# Designing a nanobody against Rap1a

A loop tyrosine, flanked by helices and other loops, is the landmark of this site on the Rap1a immunity protein domain-containing protein from Rhodobacterales. Every structure and outcome here comes from computation, with nothing measured.

Target: MAVTGLAICPQVSLAEGFTGKDFSAWPVESQDSFIQTSVTMAGVVLTQLQPEKSTCIDKWYIGEGRRAERDAYIRETIIAYSNFHPSGTLLAILVEACGSLK

Starting nanobody: QVQLVESGGGLAQAGGSLRLSCAASGRILPFDIMAWFRQPPGKEREFVAAGEWLYDSTYYADSVKGRFTISRDNAKNTVYLQMNSLKPEDTAVYYCAAAKPSDSLSEDEFDYWGQGTQVTVSS

In silico complex, binder last:
């Protein structure tokens, strides 16, 4: 019994280029830059679309001096999801933290 | 390490309804796949329903479409299977399962399984 990947495919992007495996091979400084830039970009985009989510992301990522903890969590998760695009994994983390996007 | 615990099984009459719950402990991300499988008496385990809640994709076996609904309460990390218009052939042990995202919903893609909950539908 199998349900084919067509039912899951486009929204759960699997291994078509840049993946967590590629990310894991980067120097830590590059990993950090990717994470910071990606979270920043998500916040900027959401300011126009869902400003309450942008506020939540800022508080979650930077608030109460938790940046280093959040970077570690994001990095470990991207590496654990080694076959997936790191931006998709990061998005899932932001939704985990701040709720679904519309 | 993820643990899954099913509840809500029991006896129902044909045409009735039941709601199964699957409480997950440990780390489940919104794009991880949560699924229900069932094993009817004397038969192999079969797919029932699955979903992921980053993009809100859901999938159903043909035999349950229109009668069963999978949903998730992300705040409680709990997945539900609402079973309406029950039939005697829905009698089975129902299992909750979880996996990282995949292009297949076959059993072997699922890393974590609950212990199962019995559903019995009498005519």
């Amino acid at each position: 019994m199998a349900v084919t990947g067509l039912a899951i495919c486009p929204q759960v992007s699997l291994a078509e280029g840049f993946t967590g495996k590629d990310f894991s091979a980067w120097p830590v400084e590059s990993q950090d830059s990717f994470i910071q830039t990606s979270v920043t970009m998500a916040g900027v985009v959401l300011t126009q679309l869902q400003p309450e989510k942008s506020t939540c992301i800022d508080k979650w990522y930077i608030g109460e001096g938790r940046r280093a903890e959040r970077d570690a969590y994001i990095r470990e998760t991207i590496i654990a999801y080694s076959n997936f695009h790191p931006s998709g994994t990061l998005l899932a983390i932001l939704v985990e933290a701040c709720g679904s996007l519309k | 390490q993820v643990q899954l615990v099913e509840s809500g099984g029991g006896l129902a009459q044909a045409g009735g309804s039941l709601r199964l719950s699957c409480a997950a402990s440990g780390r489940i991300l919104p794009f991880d796949i949560m699924a229900w499988f069932r094993q009817p008496p004397g038969k192999e385990r079969e797919f029932v329903a699955a979903g992921e809640w980053l993009y809100d994709s859901t999938y159903y076996a043909d035999s349950v479409k229109g009668r069963f609904t999978i949903s998730r309460d992300n705040a409680k990390n709990t997945v539900y299977l609402q079973m309406n218009s029950l039939k005697p052939e829905d009698t089975a042990v129902y299992y909750c399962a979880a996996a990282k995202p995949s292009d297949s919903l076959s059993e072997d893609e699922f890393d974590y399984w609950g212990q199962g909950t019995q559903v019995t539908v009498s005519s």

Numbering is sequential along each chain, without an antibody scheme. The tyrosine is target Y81, which the binder approaches with its CDR1 and CDR3 loops. Each candidate makes substitutions in the template, the best binder so far, and is compared with it.

## Y55F and S102P

Binder Y55 (CDR2) rests against target Q11, and binder S102 (CDR3) grazes target I8. What do Y55F and S102P do?

Result: The predicted effect is negative. F55 leaves target Q11 and only brushes L91, while P102 still grazes target I8. The missing hydroxyl may matter, since it suits a polar glutamine neighbour.

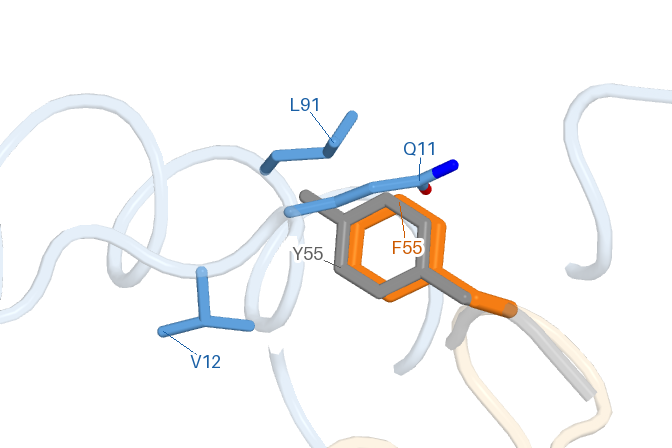
Y55F near target Q11, V12 and L91, with the old side chain gray, the new one orange and target residues blue. Dashes in these pictures mark polar contacts in a single prediction; the discussion ignores those that don't recur across predictions.

## L29I and K100R

Binder L29 (CDR1) and K100 (CDR3) both touch target Y81, and K100 hydrogen-bonds to the target A80 backbone. How do L29I and K100R fare?

Result: This candidate is a poorer predicted binder. I29 adds target T77 and A92, and R100 bonds to target Y81 instead. The pose shifts, and binder F31 gains target F84 but loses Y81 and T89, which may outweigh the additions.

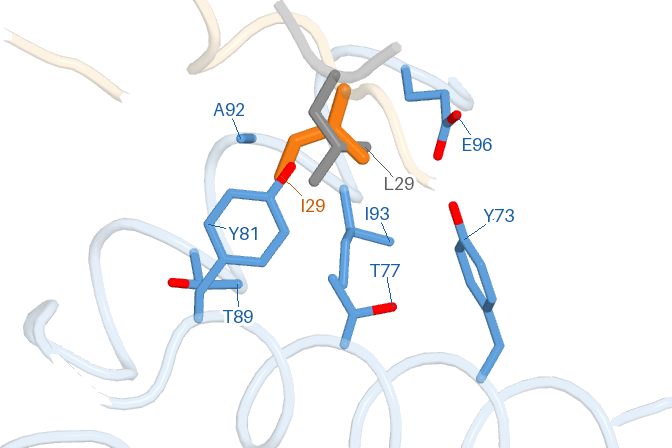
L29I beside target T77, Y81 and A92.

## P101N and D103M

In CDR3, binder P101 lies against target V12, Y81 and F84, while binder D103 skims target I8 and L14. What follows from P101N and D103M?

Result: The pair is predicted to stabilize the complex and becomes the template. N101 hydrogen-bonds with target S82 and N83, and M103 nestles against target V12, L14, N83 and F84. As the pose shifts, binder R27 gains a salt bridge to target E96. An amide plausibly suits the polar loop, and methionine the greasy patch beside it, though neither is tested alone.

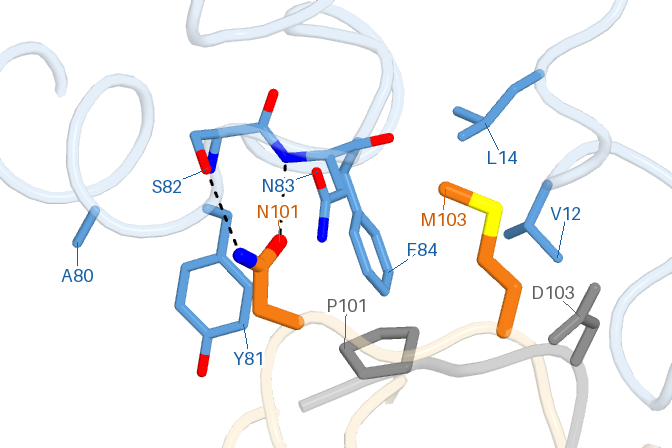
P101N and D103M among target V12, L14, S82, N83 and F84.

## L29I and L54I

Binder L29 now touches target Y81 and E96, and binder L54 (CDR2) meets target L91, A92 and V95. Does isoleucine suit both positions?

Result: The modelled interaction gets much weaker, with no reliable pose. Branching nearer the backbone may fit poorly against the target helix.

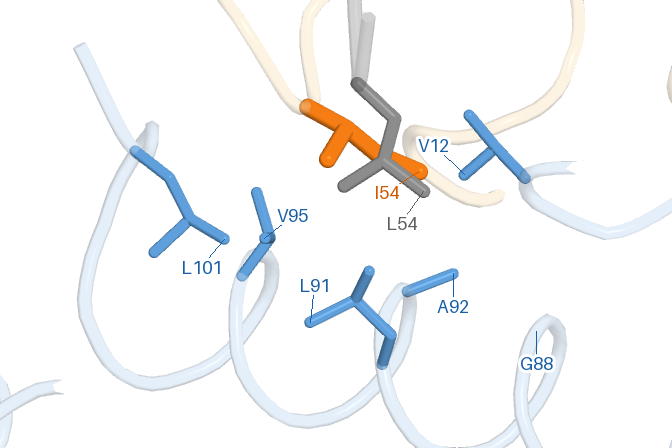
L54I facing target L91, A92 and V95.

## P30S and Y59R

Binder P30 (CDR1) sits against target A92 and V95. Binder Y59 (CDR2) touches target A7 and I8, bonding to the A7 backbone. What happens with P30S and Y59R?

Result: They are predicted to improve binding, and both enter the template. Each new residue makes only glancing contact, while binder L29 gains target A92 and binder M103 loses target N83. These contacts do not readily explain the gain.

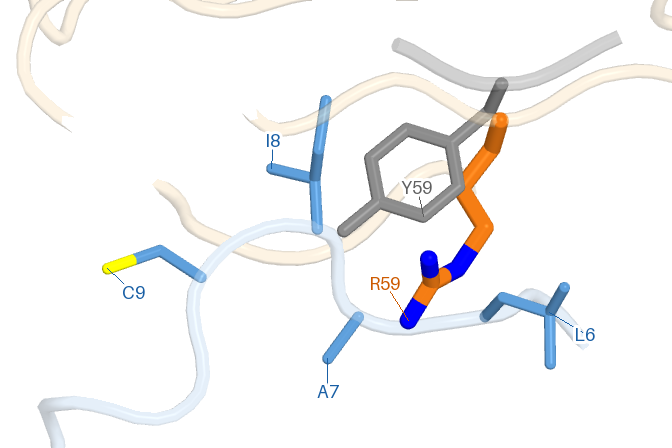
Y59R near target L6, A7 and I8.

## L29H and Y55P

Binder L29 contacts target Y81, A92 and E96, and binder Y55 contacts target C9 and Q11. Where do L29H and Y55P lead?

Result: The candidate is a far poorer predicted binder and cannot be placed with confidence. Histidine may be too polar here, or proline may distort CDR2.

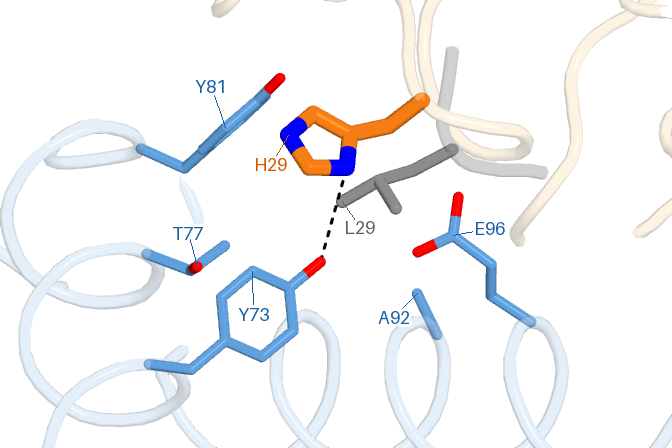
L29H beside target Y81, A92 and E96.

## K100Y and S102E

Binder K100 now hydrogen-bonds to target Y81, and binder S102 brushes target F84. How do K100Y and S102E compare?

Result: The predicted effect is strongly negative, and the pose is uncertain. A rigid ring may not fit where lysine does, and glutamate puts charge near a hydrophobic side chain.

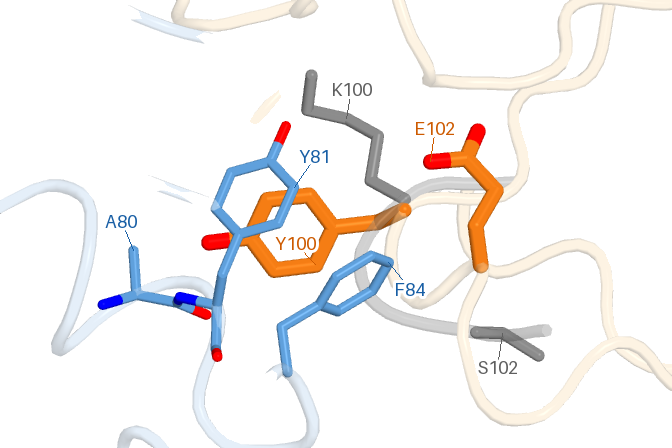
K100Y and S102E near target A80, Y81 and F84.

## S30P and K100R

Binder S30 lightly touches target A92 and V95, while binder K100 bonds to target Y81. What comes of S30P and K100R?

Result: The modelled interaction gets weaker. P30 regains closer contact and R100 keeps the bond, but binder S57 loses its hydrogen bond to the target I8 backbone. Both candidates containing K100R fall behind, hinting that lysine fits better.

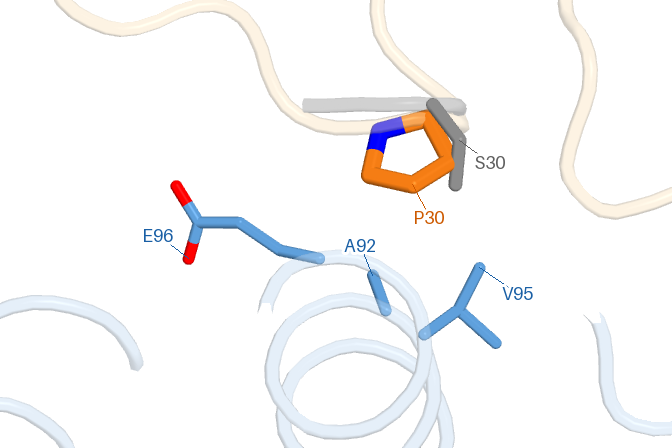
S30P beside target A92, V95 and E96.

## S102N and L105G

Binder S102 skims target F84. Binder L105 (CDR3) lies against target L6 and I8, with a backbone hydrogen bond to L6. What do S102N and L105G change?

Result: They are predicted to destabilize the complex greatly, leaving no dependable pose. Glycine removes a hydrophobic side chain and may loosen the backbone pairing.

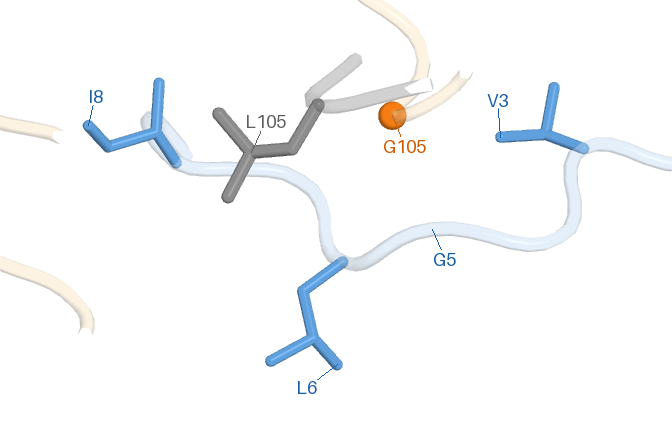
L105G, overlaid on the template's pose, near target L6 and I8.

## R27T and L54M

Binder R27 (CDR1) hydrogen-bonds to target Y73 and T77 and pairs with E96. Binder L54 covers target L91, A92 and V95. How do R27T and L54M perform?

Result: Predicted binding is severely impaired, and no trustworthy pose emerges. Threonine lacks arginine's reach and charge, and methionine may match the helix less well than leucine.

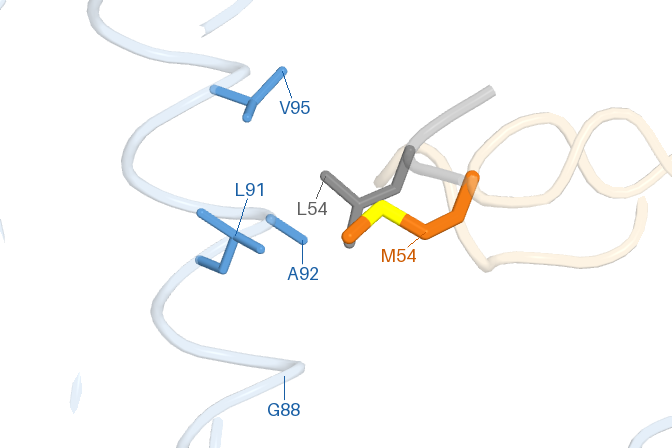
L54M facing target L91, A92 and V95.

## A50S and S104D

Binder A50 (CDR2) grazes target I8, and binder S104 (CDR3) grazes target L6. What is the effect of A50S and S104D?

Result: The modelled interaction weakens sharply, without a settled pose. Such light contacts explain little, although both substitutions add polarity beside hydrophobic residues.

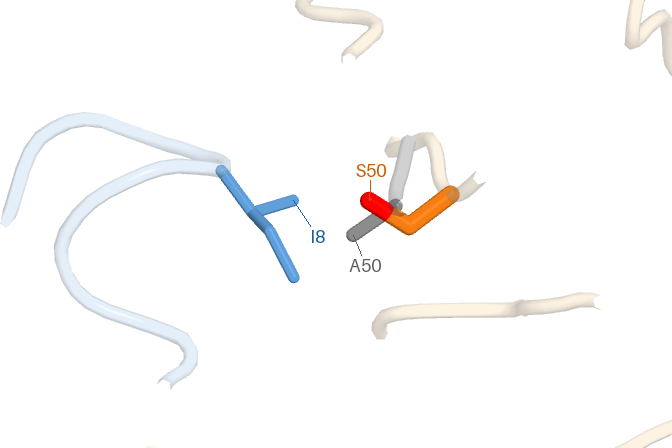
A50S near target I8.

## E52K and N101F

Binder E52 (CDR2) brushes target I8, while binder N101 bonds with target S82 and N83. What do E52K and N101F bring?

Result: This is a much poorer predicted binder, with an unresolved pose. Phenylalanine cannot supply asparagine's side-chain hydrogen bonds, and the charge reversal may also contribute.

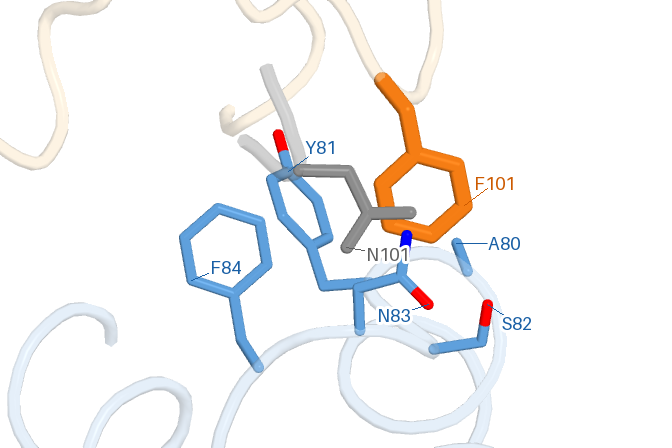
N101F beside target Y81, S82, N83 and F84.

## L29M and D56Y

Binder L29 touches target Y81, A92 and E96, and binder D56 (CDR2) forms a salt bridge with target K102. How do L29M and D56Y affect the complex?

Result: They are predicted to destabilize it greatly, and the binder's placement is uncertain. Tyrosine cannot keep the salt bridge, and leucine's shape may matter at position 29.

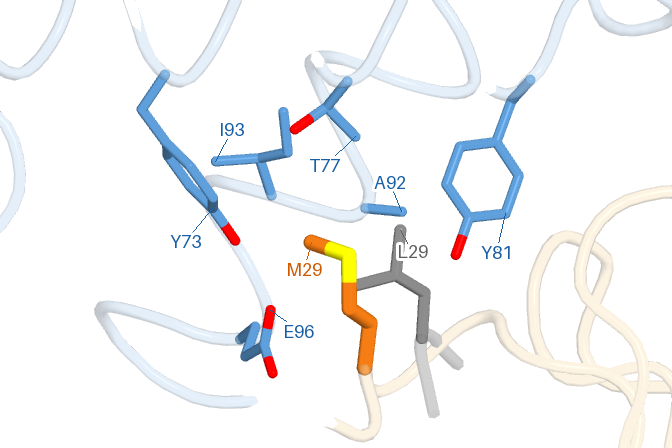
L29M near target Y81, A92 and E96.

## S30M and F31D

Binder S30 skims target A92 and V95. Binder F31 (CDR1) sits among target Y81, F84, G88, T89 and A92. What happens with S30M and F31D?

Result: The predicted effect is heavily negative, with no credible pose. Putting a charge in place of the ring in this largely nonpolar pocket is the likelier cause.

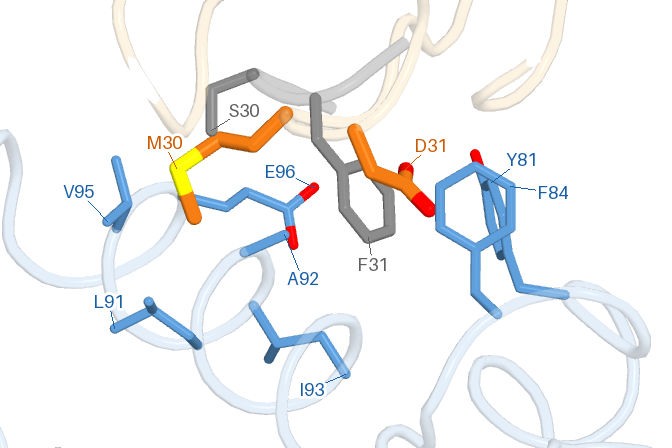
S30M and F31D, overlaid on the template's pose, near target Y81, F84, A92 and V95.

## N101F and S106N

Binder N101 bonds with target S82 and N83, and binder S106 (CDR3) brushes target V3 and T4. How do N101F and S106N fare together?

Result: The modelled interaction gets far weaker, and the pose is unreliable. N101F now accompanies a large drop with different partners, suggesting that asparagine's hydrogen bonds matter.

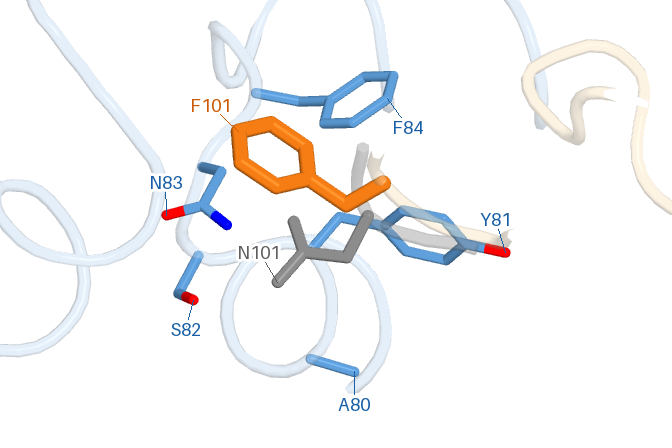
N101F, overlaid on the template's pose, beside target S82, N83 and F84.

## R27N and D56Y

Binder R27 engages target Y73, T77 and E96, and binder D56 pairs with target K102. What follows from R27N and D56Y?

Result: The pair is predicted to impair binding severely, and no pose is convincing. Neither neutral replacement can form a salt bridge, which may explain the drop.

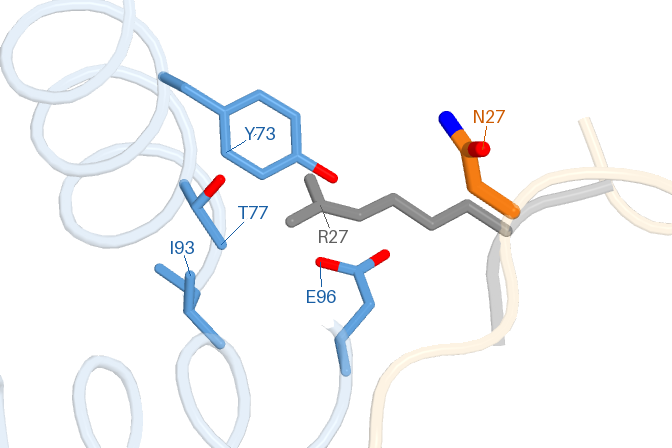
R27N, overlaid on the template's pose, near target Y73, T77 and E96.

## A50W and R59F

Binder A50 grazes target I8, and binder R59 grazes target L6, A7 and I8. What do the aromatic substitutions A50W and R59F do?

Result: Predicted binding is essentially unchanged, so the template stays. W50 just reaches target L6, and F59 target G5. Elsewhere, binder I33 trades target I8 for C9, among other gains and losses that may cancel out.

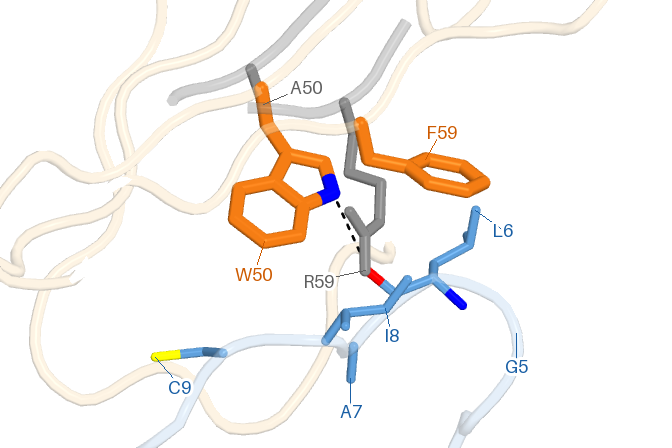
A50W and R59F along target G5, L6, A7, I8 and C9.

## The final design

The best design carries P30S, Y59R, P101N and D103M. It is a far better predicted binder than the start, with a moderately confident modelled interface.

Final nanobody: QVQLVESGGGLAQAGGSLRLSCAASGRILSFDIMAWFRQPPGKEREFVAAGEWLYDSTRYADSVKGRFTISRDNAKNTVYLQMNSLKPEDTAVYYCAAAKNSMSLSEDEFDYWGQGTQVTVSS

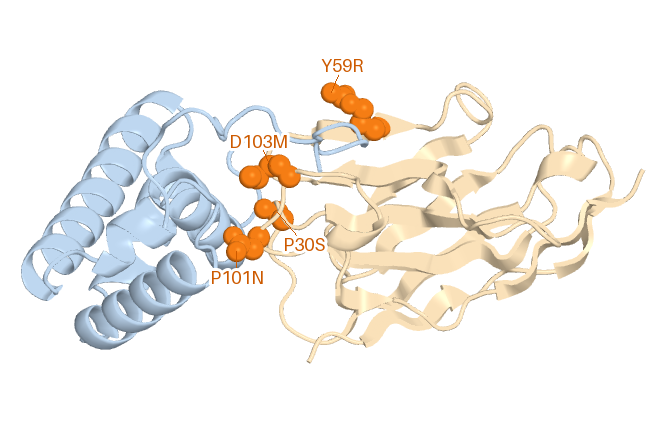
The final complex, with the target pale blue, the binder pale orange and side chains that differ from the start as orange spheres.

## What this target wants

Because the substitutions come in pairs, preferences at single positions are inferences.

Around target Y81, the predictions favor an aromatic ring at binder 31, leucine at 29, and hydrogen bonds from binder D32 and K100. They favor asparagine at binder 101 for target S82 and N83. Hydrophobic side chains suit the other patches: binder L54 on the helix bearing target L91, A92 and V95, binder M103 against target V12 and F84, and binder L105 against target L6 and I8. Complementary charges complete the interface, with binder R27 meeting target E96 and binder D56 meeting target K102.

The predictions argue against removing those charges, putting charge at binder 31, a ring at 101 or glycine at 105. Even conservative swaps at binder 29, 54 and 100 appear only in poorer predicted binders.